# Replacements in a nanobody against cofilin

The target is cofilin from Sordariomycetes: MSIPSGVQIKDECITAVNELRSRRDANKPRYVIYKISDNGQSVVVDETSSDKNYEGFLNKLASATDDKGKPAPRYAAYDVEYDLGEEGKRISTAFISWVPSGSSIKSRMVYASTKEQLNKALNLPVSIHADDLDDIEWHSVVRRVSRGRV

The starting nanobody, numbered sequentially along its chain: QVQLVESGGGLAKPGGSLRLSCVATGTIDDIIKMGWYRQAPGKDRELVAEIVLGVFTSYADSVKGRFTISRDDAKNAVYLQMSDLKSEDTAVYYCNIAMVDDDSEEINPDNYWGQGTRVTVSS

In silico complex, binder last:
Amino acid sequence: MSIPSGVQIKDECITAVNELRSRRDANKPRYVIYKISDNGQSVVVDETSSDKNYEGFLNKLASATDDKGKPAPRYAAYDVEYDLGEEGKRISTAFISWVPSGSSIKSRMVYASTKEQLNKALNLPVSIHADDLDDIEWHSVVRRVSRGRV
Amino acid sequence: QVQLVESGGGLAKPGGSLRLSCVATGTIDDIIKMGWYRQAPGKDRELVAEIVLGVFTSYADSVKGRFTISRDDAKNAVYLQMSDLKSEDTAVYYCNIAMVDDDSEEINPDNYWGQGTRVTVSS
């Protein structure tokens, strides 16, 4: 008998990304933030929000800390809305892996090792890695999800 | 400054079970790997089982399905549950841990070893 290996993805993570993609009411989330639980065993939902303020989202990532007060990594799914002019508006979901350079070595290793498993489970084709907020400033993210069209 | 104390070795019959324990004491930094190695008479030390980053387990082919590695973070402990023991499992078993210093810009793990615990499997 073997014990499962690796970080477990909690069902709530899948529910949250499904809500983000399919919900159409006023409570439709704009983003989901994920973290690896304190015991290192699971990926869990840290926060969901319908707030469209992108700088506010970035502040939440940058403000995340571990139990020693150091910056902490996170993952996120963000619905990026952009305008193609006459072709209309588009929404594309970006997967963001936030691994700030000041975070602990162990946490950077765990987040790096779990990234592909989570992204596959969330089924998000646009994947962006960031260790600094400049990597995920708004126009950079729009360019990535639009495949350079804007 | 870091001491590893193994226990749980001894004599077992084929088909029997033993549970090895290893507790780390001292100045404990971030542990990134915990594992068990063994060395049989006349042979080189070999990896038996390890846990990387507290969640990724791997086993030597010769022990898959018979041995289980586990950990207890509160005690800085790692265990090896040995079942369906065979005479080929006779060896001195060594605990190994690797730790990193979060103040370092480079990932350069320090490796620590216990003194070993003897396991003998004979009819």
């Amino acid at each position: 008998m073997s014990i499962p290996s690796g970080v477990q993805i909690k069902d709530e993570c899948i529910t949250a990304v499904n809500e983000l993609r399919s919900r159409r009411d006023a409570n439709k989330p704009r983003y989901v933030i994920y973290k690896i639980s304190d015991n290192g065993q699971s990926v869990v939902v840290d926060e969901t929000s319908s707030d469209k303020n992108y700088e506010g989202f970035l502040n939440k990532l940058a403000s995340a800390t571990d139990d020693k007060g150091k910056p902490a990594p996170r993952y996120a799914a963000y619905d990026v809305e952009y305008d193609l002019g006459e072709e209309g508006k588009r929404i594309s979901t970006a997967f963001i892996s936030w691994v700030p350079s000041g975070s602990s070595i162990k946490s950077r290793m765990v987040y790096a090792s779990t990234k592909e498993q989570l992204n596959k489970a969330l089924n998000l084709p646009v994947s962006i890695h960031a260790d600094d907020l400049d990597d995920i400033e708004w126009h950079s993210v729009v360019r990535r999800v639009s495949r350079g069209r804007v | 400054q870091v001491q590893l104390v193994e226990s749980g070795g001894g004599l077992a019959k084929p088909g029997g079970s033993l549970r090895l324990s290893c507790v780390a004491t001292g100045t404990i930094d971030d542990i990134i790997k915990m594992g068990w190695y063994r060395q049989a008479p006349g042979k080189d030390r070999e990896l038996v089982a390890e846990i990387v980053l507290g969640v990724f387990t791997s086993y030597a082919d010769s022990v898959k399905g018979r041995f289980t590695i586990s950990r207890d973070d509160a005690k800085n402990a790692v265990y090896l549950q040995m079942s369906d023991l065979k005479s080929e499992d006779t060896a001195v078993y060594y605990c190994n841990i690797a730790m990193v210093d979060d103040d370092s810009e480079e990932i350069n793990p320090d490796n620590y070893w216990g003194q070993g615990t003897r396991v003998t499997v004979s009819s």

Every structure and binding effect described here is a computational prediction, not a measurement.

## Ile31 to Gln, Val55 to Trp, Phe56 to Gln, Thr57 to Ser

According to the prediction, these nanobody replacements make it far worse at holding cofilin than the starting design, our baseline. No reliable pose emerges. Binder Val55 normally lies against cofilin's Gly6, Val7 and Gln41, pairing backbones with Gly6, and tryptophan may crowd that close approach.

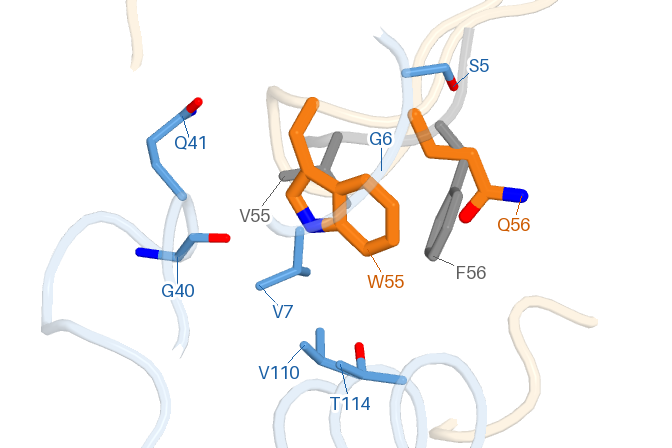
Val55 to Trp and Phe56 to Gln overlaid on the baseline pose, with old side chains gray, new ones orange and cofilin residues, including Gly6 and Gln41, blue. Throughout, dashed lines are the polar contacts of just the one model drawn; some don't hold up in repeat predictions, and the text doesn't count them.

## Val55 to Phe, Phe56 to Tyr, Asp102 to Val, Ile107 to Leu

These replacements leave the predicted hold far looser than the baseline's, with no settled pose. Binder Asp102 hydrogen-bonds to the backbone of cofilin's Ile105, which a valine side chain cannot do, though enlarging binder residues 55 and 56 could matter as much.

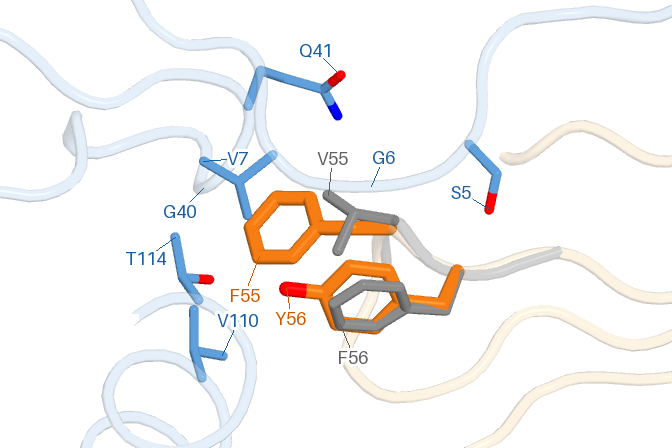
Val55 to Phe and Phe56 to Tyr overlaid on the baseline pose near cofilin's Gly6 and Gln41.

## Asp29 to Phe, Met34 to Gln, Glu105 to Gly

Against the baseline, this mutant computes as better and takes its place. The contacts don't explain why: none of the old residues touches cofilin steadily, and the new Gly105 only grazes cofilin's Ile105, while binder Ile107 loses its packing there.

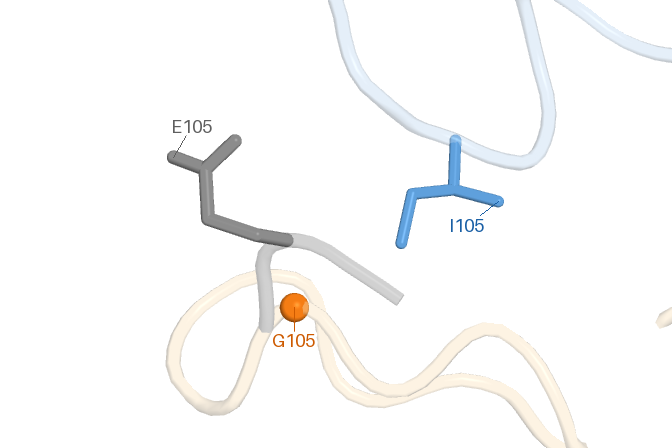
Binder Glu105 to Gly beside cofilin's Ile105.

## Asp30 to Ser, Leu53 to Pro, Gly105 to Pro

A large impairment is predicted, and the nanobody cannot be placed reliably. Serine lacks the charge for Asp30's salt bridge to cofilin's Lys68. Proline may distort CDR2 where Leu53 rests against cofilin's Met109 and Val110.

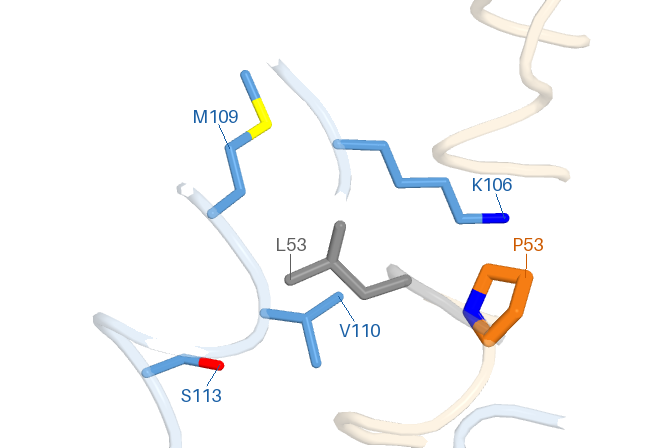
Leu53 to Pro overlaid on the baseline pose near cofilin's Met109 and Val110.

## Ile32 to Arg, Gly54 to Ser, Val55 to Thr

In predicted binding, the baseline has a wide advantage. The mutant's pose is uncertain, but arginine would bring positive charge where Ile32 meets cofilin's Lys106 and Met109. Serine might also disturb Gly54's backbone hydrogen bond to cofilin's Gln41.

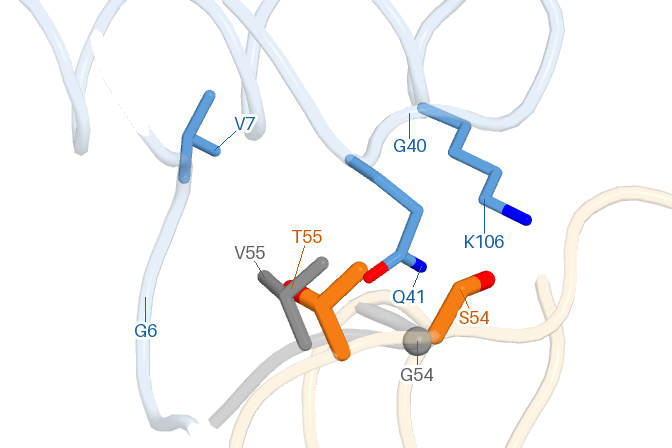
Val55 to Thr and Gly54 to Ser overlaid on the baseline pose near cofilin's Gly6 and Gln41.

## Lys33 to Gln, Phe56 to Ile, Met99 to Leu, Gly105 to Glu

The prediction makes this mutant much worse at holding cofilin, without a dependable pose. Of the four replaced residues, only Phe56 has substantial contacts, with cofilin's Gly6 and Ser113, so losing its flat ring is a plausible cause.

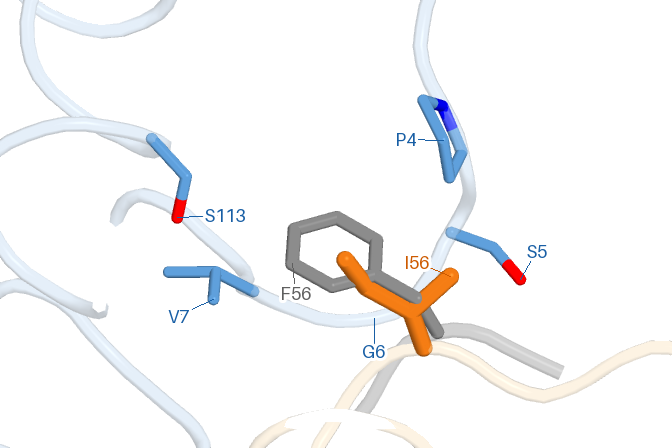
Phe56 to Ile beside cofilin's Gly6 and Ser113.

## Asp30 to Glu, Val55 to Ile, Val100 to Leu, Gly105 to Leu

The modelled hold ends up far looser than the baseline's, and the pose is unresolved. Every replacement adds bulk, suggesting limited room, perhaps where Val55 meets cofilin's Gly6 or Val100 meets cofilin's Ile105.

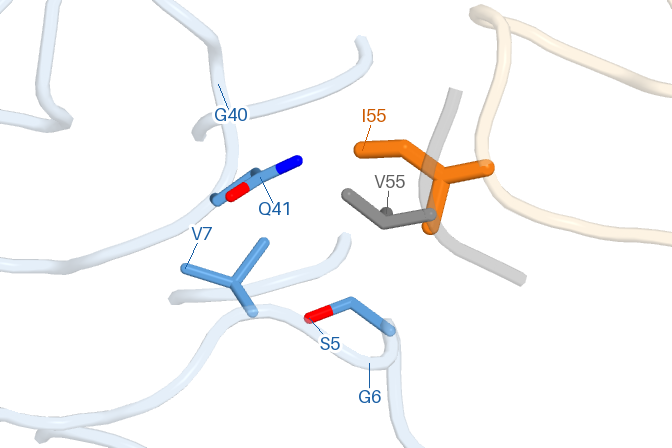
Val55 to Ile beside cofilin's Gly6, Val7 and Gln41.

## Thr57 to Trp, Ser58 to Lys, Ala98 to Gly, Asn108 to Asp

With the baseline as reference, predicted binding is better, and all four replacements carry forward. Thr57 by now only brushes cofilin's Ser5, whereas tryptophan packs against cofilin's Ile3. That hydrophobic contact may explain the gain, although the other three, which make no steady contact, could act indirectly.

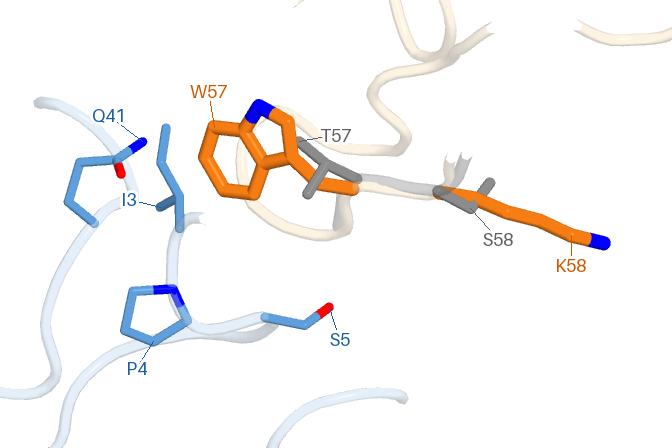
Thr57 to Trp and Ser58 to Lys near cofilin's Ile3, Pro4 and Ser5.

## Phe56 to Gln, Trp57 to Asn, Asp102 to Trp, Ile107 to Asp

Binding is expected to be severely impaired, and no convincing pose appears. The nanobody gives up the rings covering cofilin's Ile3, Gly6 and Ser113, along with the carboxylate that bonds to the backbone of cofilin's Ile105. Any of these losses could contribute.

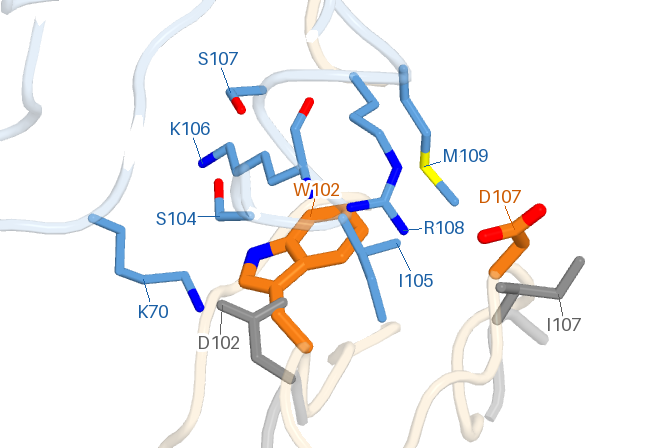
Asp102 to Trp and Ile107 to Asp overlaid on the baseline pose near cofilin's Ser104, Ile105 and Met109.

## Ile32 to Pro, Val55 to Thr, Phe56 to Trp

The computed advantage goes heavily to the baseline. With the pose undetermined, we can only infer causes: proline may bend CDR1 away from cofilin's Lys106 and Met109, while threonine adds polarity and tryptophan bulk beside cofilin's Gly6.

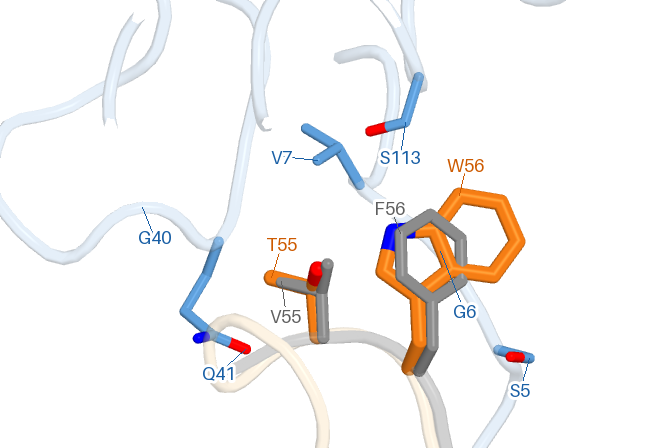
Phe56 to Trp and Val55 to Thr overlaid on the baseline pose near cofilin's Gly6 and Ser113.

## Trp57 to Ile, Gly98 to Ala, Ile107 to Glu, Asp110 to Glu

By the prediction, this mutant holds cofilin about as well as the baseline, which stays. Ile57 only skims cofilin's Ile3, Pro4 and Ser5, and the bonds from Asp30 and Gly54 to cofilin's Lys68 and Gln41 disappear. Binder Glu107, however, packs against cofilin's Ile105 and forms a salt bridge with its Arg108, so gains and losses may cancel.

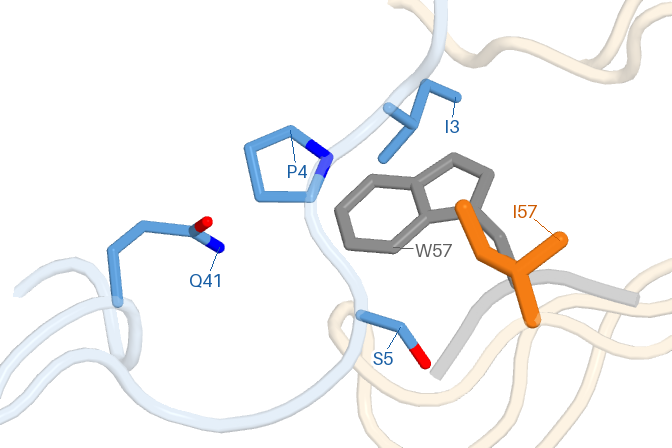
Trp57 to Ile beside cofilin's Ile3, Pro4 and Ser5.

## Asp30 to Thr, Leu53 to Tyr, Val100 to Asn, Asp101 to Glu

These replacements leave the predicted grip much weaker than the baseline's, with no trustworthy pose. Tyrosine may be too large for Leu53's place against cofilin's Met109 and Val110. Asparagine puts a polar group by cofilin's Ile105, and threonine removes the charge facing its Lys68.

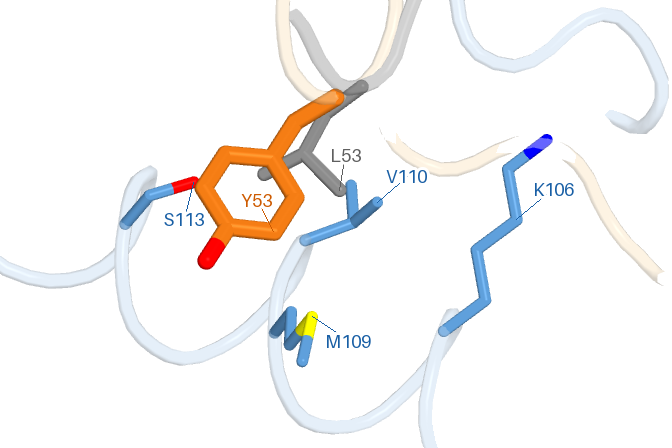
Leu53 to Tyr overlaid on the baseline pose near cofilin's Met109 and Val110.

## Val55 to Tyr, Asp101 to Ser, Asp102 to Ala

Set against the baseline, this mutant computes as far worse and finds no clear pose. Tyrosine could disrupt the backbone pairing with cofilin's Gly6, and alanine cannot keep Asp102's hydrogen bond. Asp101, which merely grazes cofilin's Ile105, has less to lose.

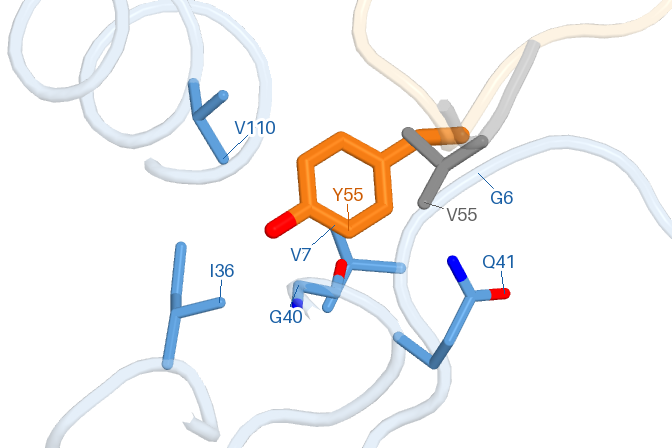
Val55 to Tyr overlaid on the baseline pose near cofilin's Gly6, Val7 and Gln41.

## Asp30 to Tyr, Phe56 to Asn, Trp57 to His, Asp102 to Tyr

A major impairment is the predicted result, with placement uncertain. Both aspartates that bond to cofilin, at its Lys68 and Ile105, become bulky and neutral. Smaller, more polar residues probably also cover cofilin's Gly6 and Ile3 less well.

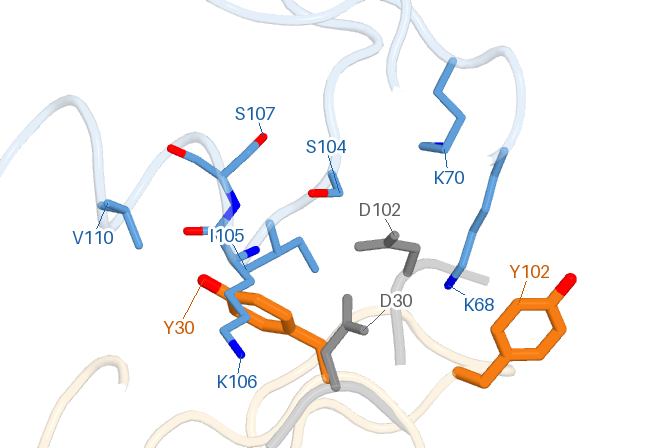
Asp102 to Tyr and Asp30 to Tyr overlaid on the baseline pose near cofilin's Lys68, Ser104 and Ile105.

## Leu53 to Met, Phe56 to Leu, Asp102 to Met

Modelled binding strongly favors the baseline, and the mutant has no firm pose. Binder positions 53 and 56 stay hydrophobic, so the cause may be their altered fit against cofilin's Met109, Val110 and Ser113, the loss of Asp102's hydrogen bond, or both.

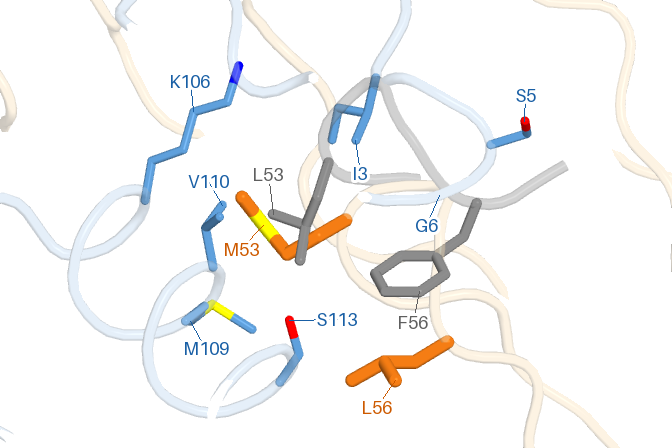
Leu53 to Met and Phe56 to Leu near cofilin's Gly6, Met109 and Ser113.

## Ile31 to Leu, Gly54 to Asn, Val55 to Gln, Phe56 to Leu

According to the prediction, these replacements make the nanobody far worse at holding cofilin. Leu31 keeps the backbone bond to cofilin's Lys106. Asn54 now hydrogen-bonds to cofilin's Asn39, and Gln55 to cofilin's Gly40, Ser113 and Thr114. But the backbone pairing with cofilin's Gly6 is gone, Leu56 makes only glancing contact, and Trp57 no longer packs against cofilin's Ile3. The new bonds apparently cannot compensate.

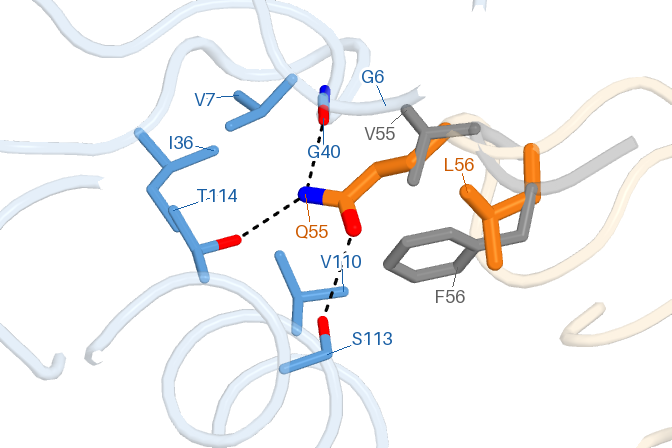
Val55 to Gln and Phe56 to Leu near cofilin's Gly6, Gly40, Ser113 and Thr114.

## The final design and what cofilin wants

The best design combines Asp29 to Phe, Met34 to Gln, Thr57 to Trp, Ser58 to Lys, Ala98 to Gly, Glu105 to Gly and Asn108 to Asp. It is predicted to bind far better than the start, with moderate confidence in its interface.

Its sequence: QVQLVESGGGLAKPGGSLRLSCVATGTIFDIIKQGWYRQAPGKDRELVAEIVLGVFWKYADSVKGRFTISRDDAKNAVYLQMSDLKSEDTAVYYCNIGMVDDDSGEIDPDNYWGQGTRVTVSS

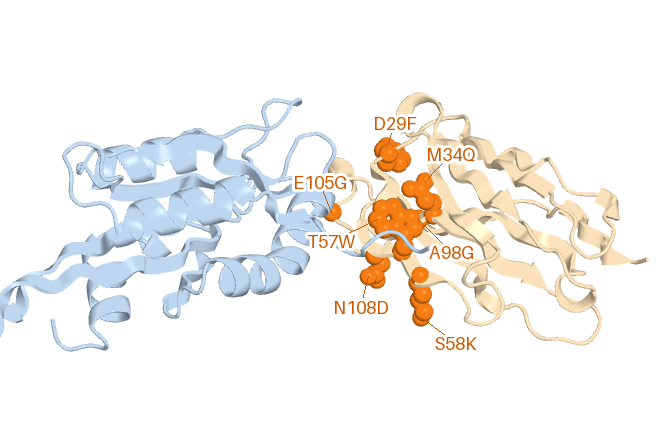
The final complex, with cofilin pale blue, the nanobody pale orange and side chains that differ from the start as orange spheres.

The predictions favor aliphatic side chains, binder Ile32, Leu53 and Val100, against cofilin's helical Ile105, Lys106, Met109 and Val110. They also favor aspartates at binder positions 30 and 102, facing cofilin's Lys68 and Ile105 backbone. In CDR2, they prefer Gly54, a compact Val55 whose backbone pairs with cofilin's Gly6, and the ring of Phe56. Trp57 extends the contact to cofilin's Ile3, though a mutant carrying Ile57 and Glu107 does about as well.

The changes to avoid appear to be bulk or polarity at binder position 55, replacing Phe56, prolines at contact sites and losing either aspartate. Since no replacement is tested alone, these preferences remain inferences, but both predicted gains keep this core intact and alter the residues around it.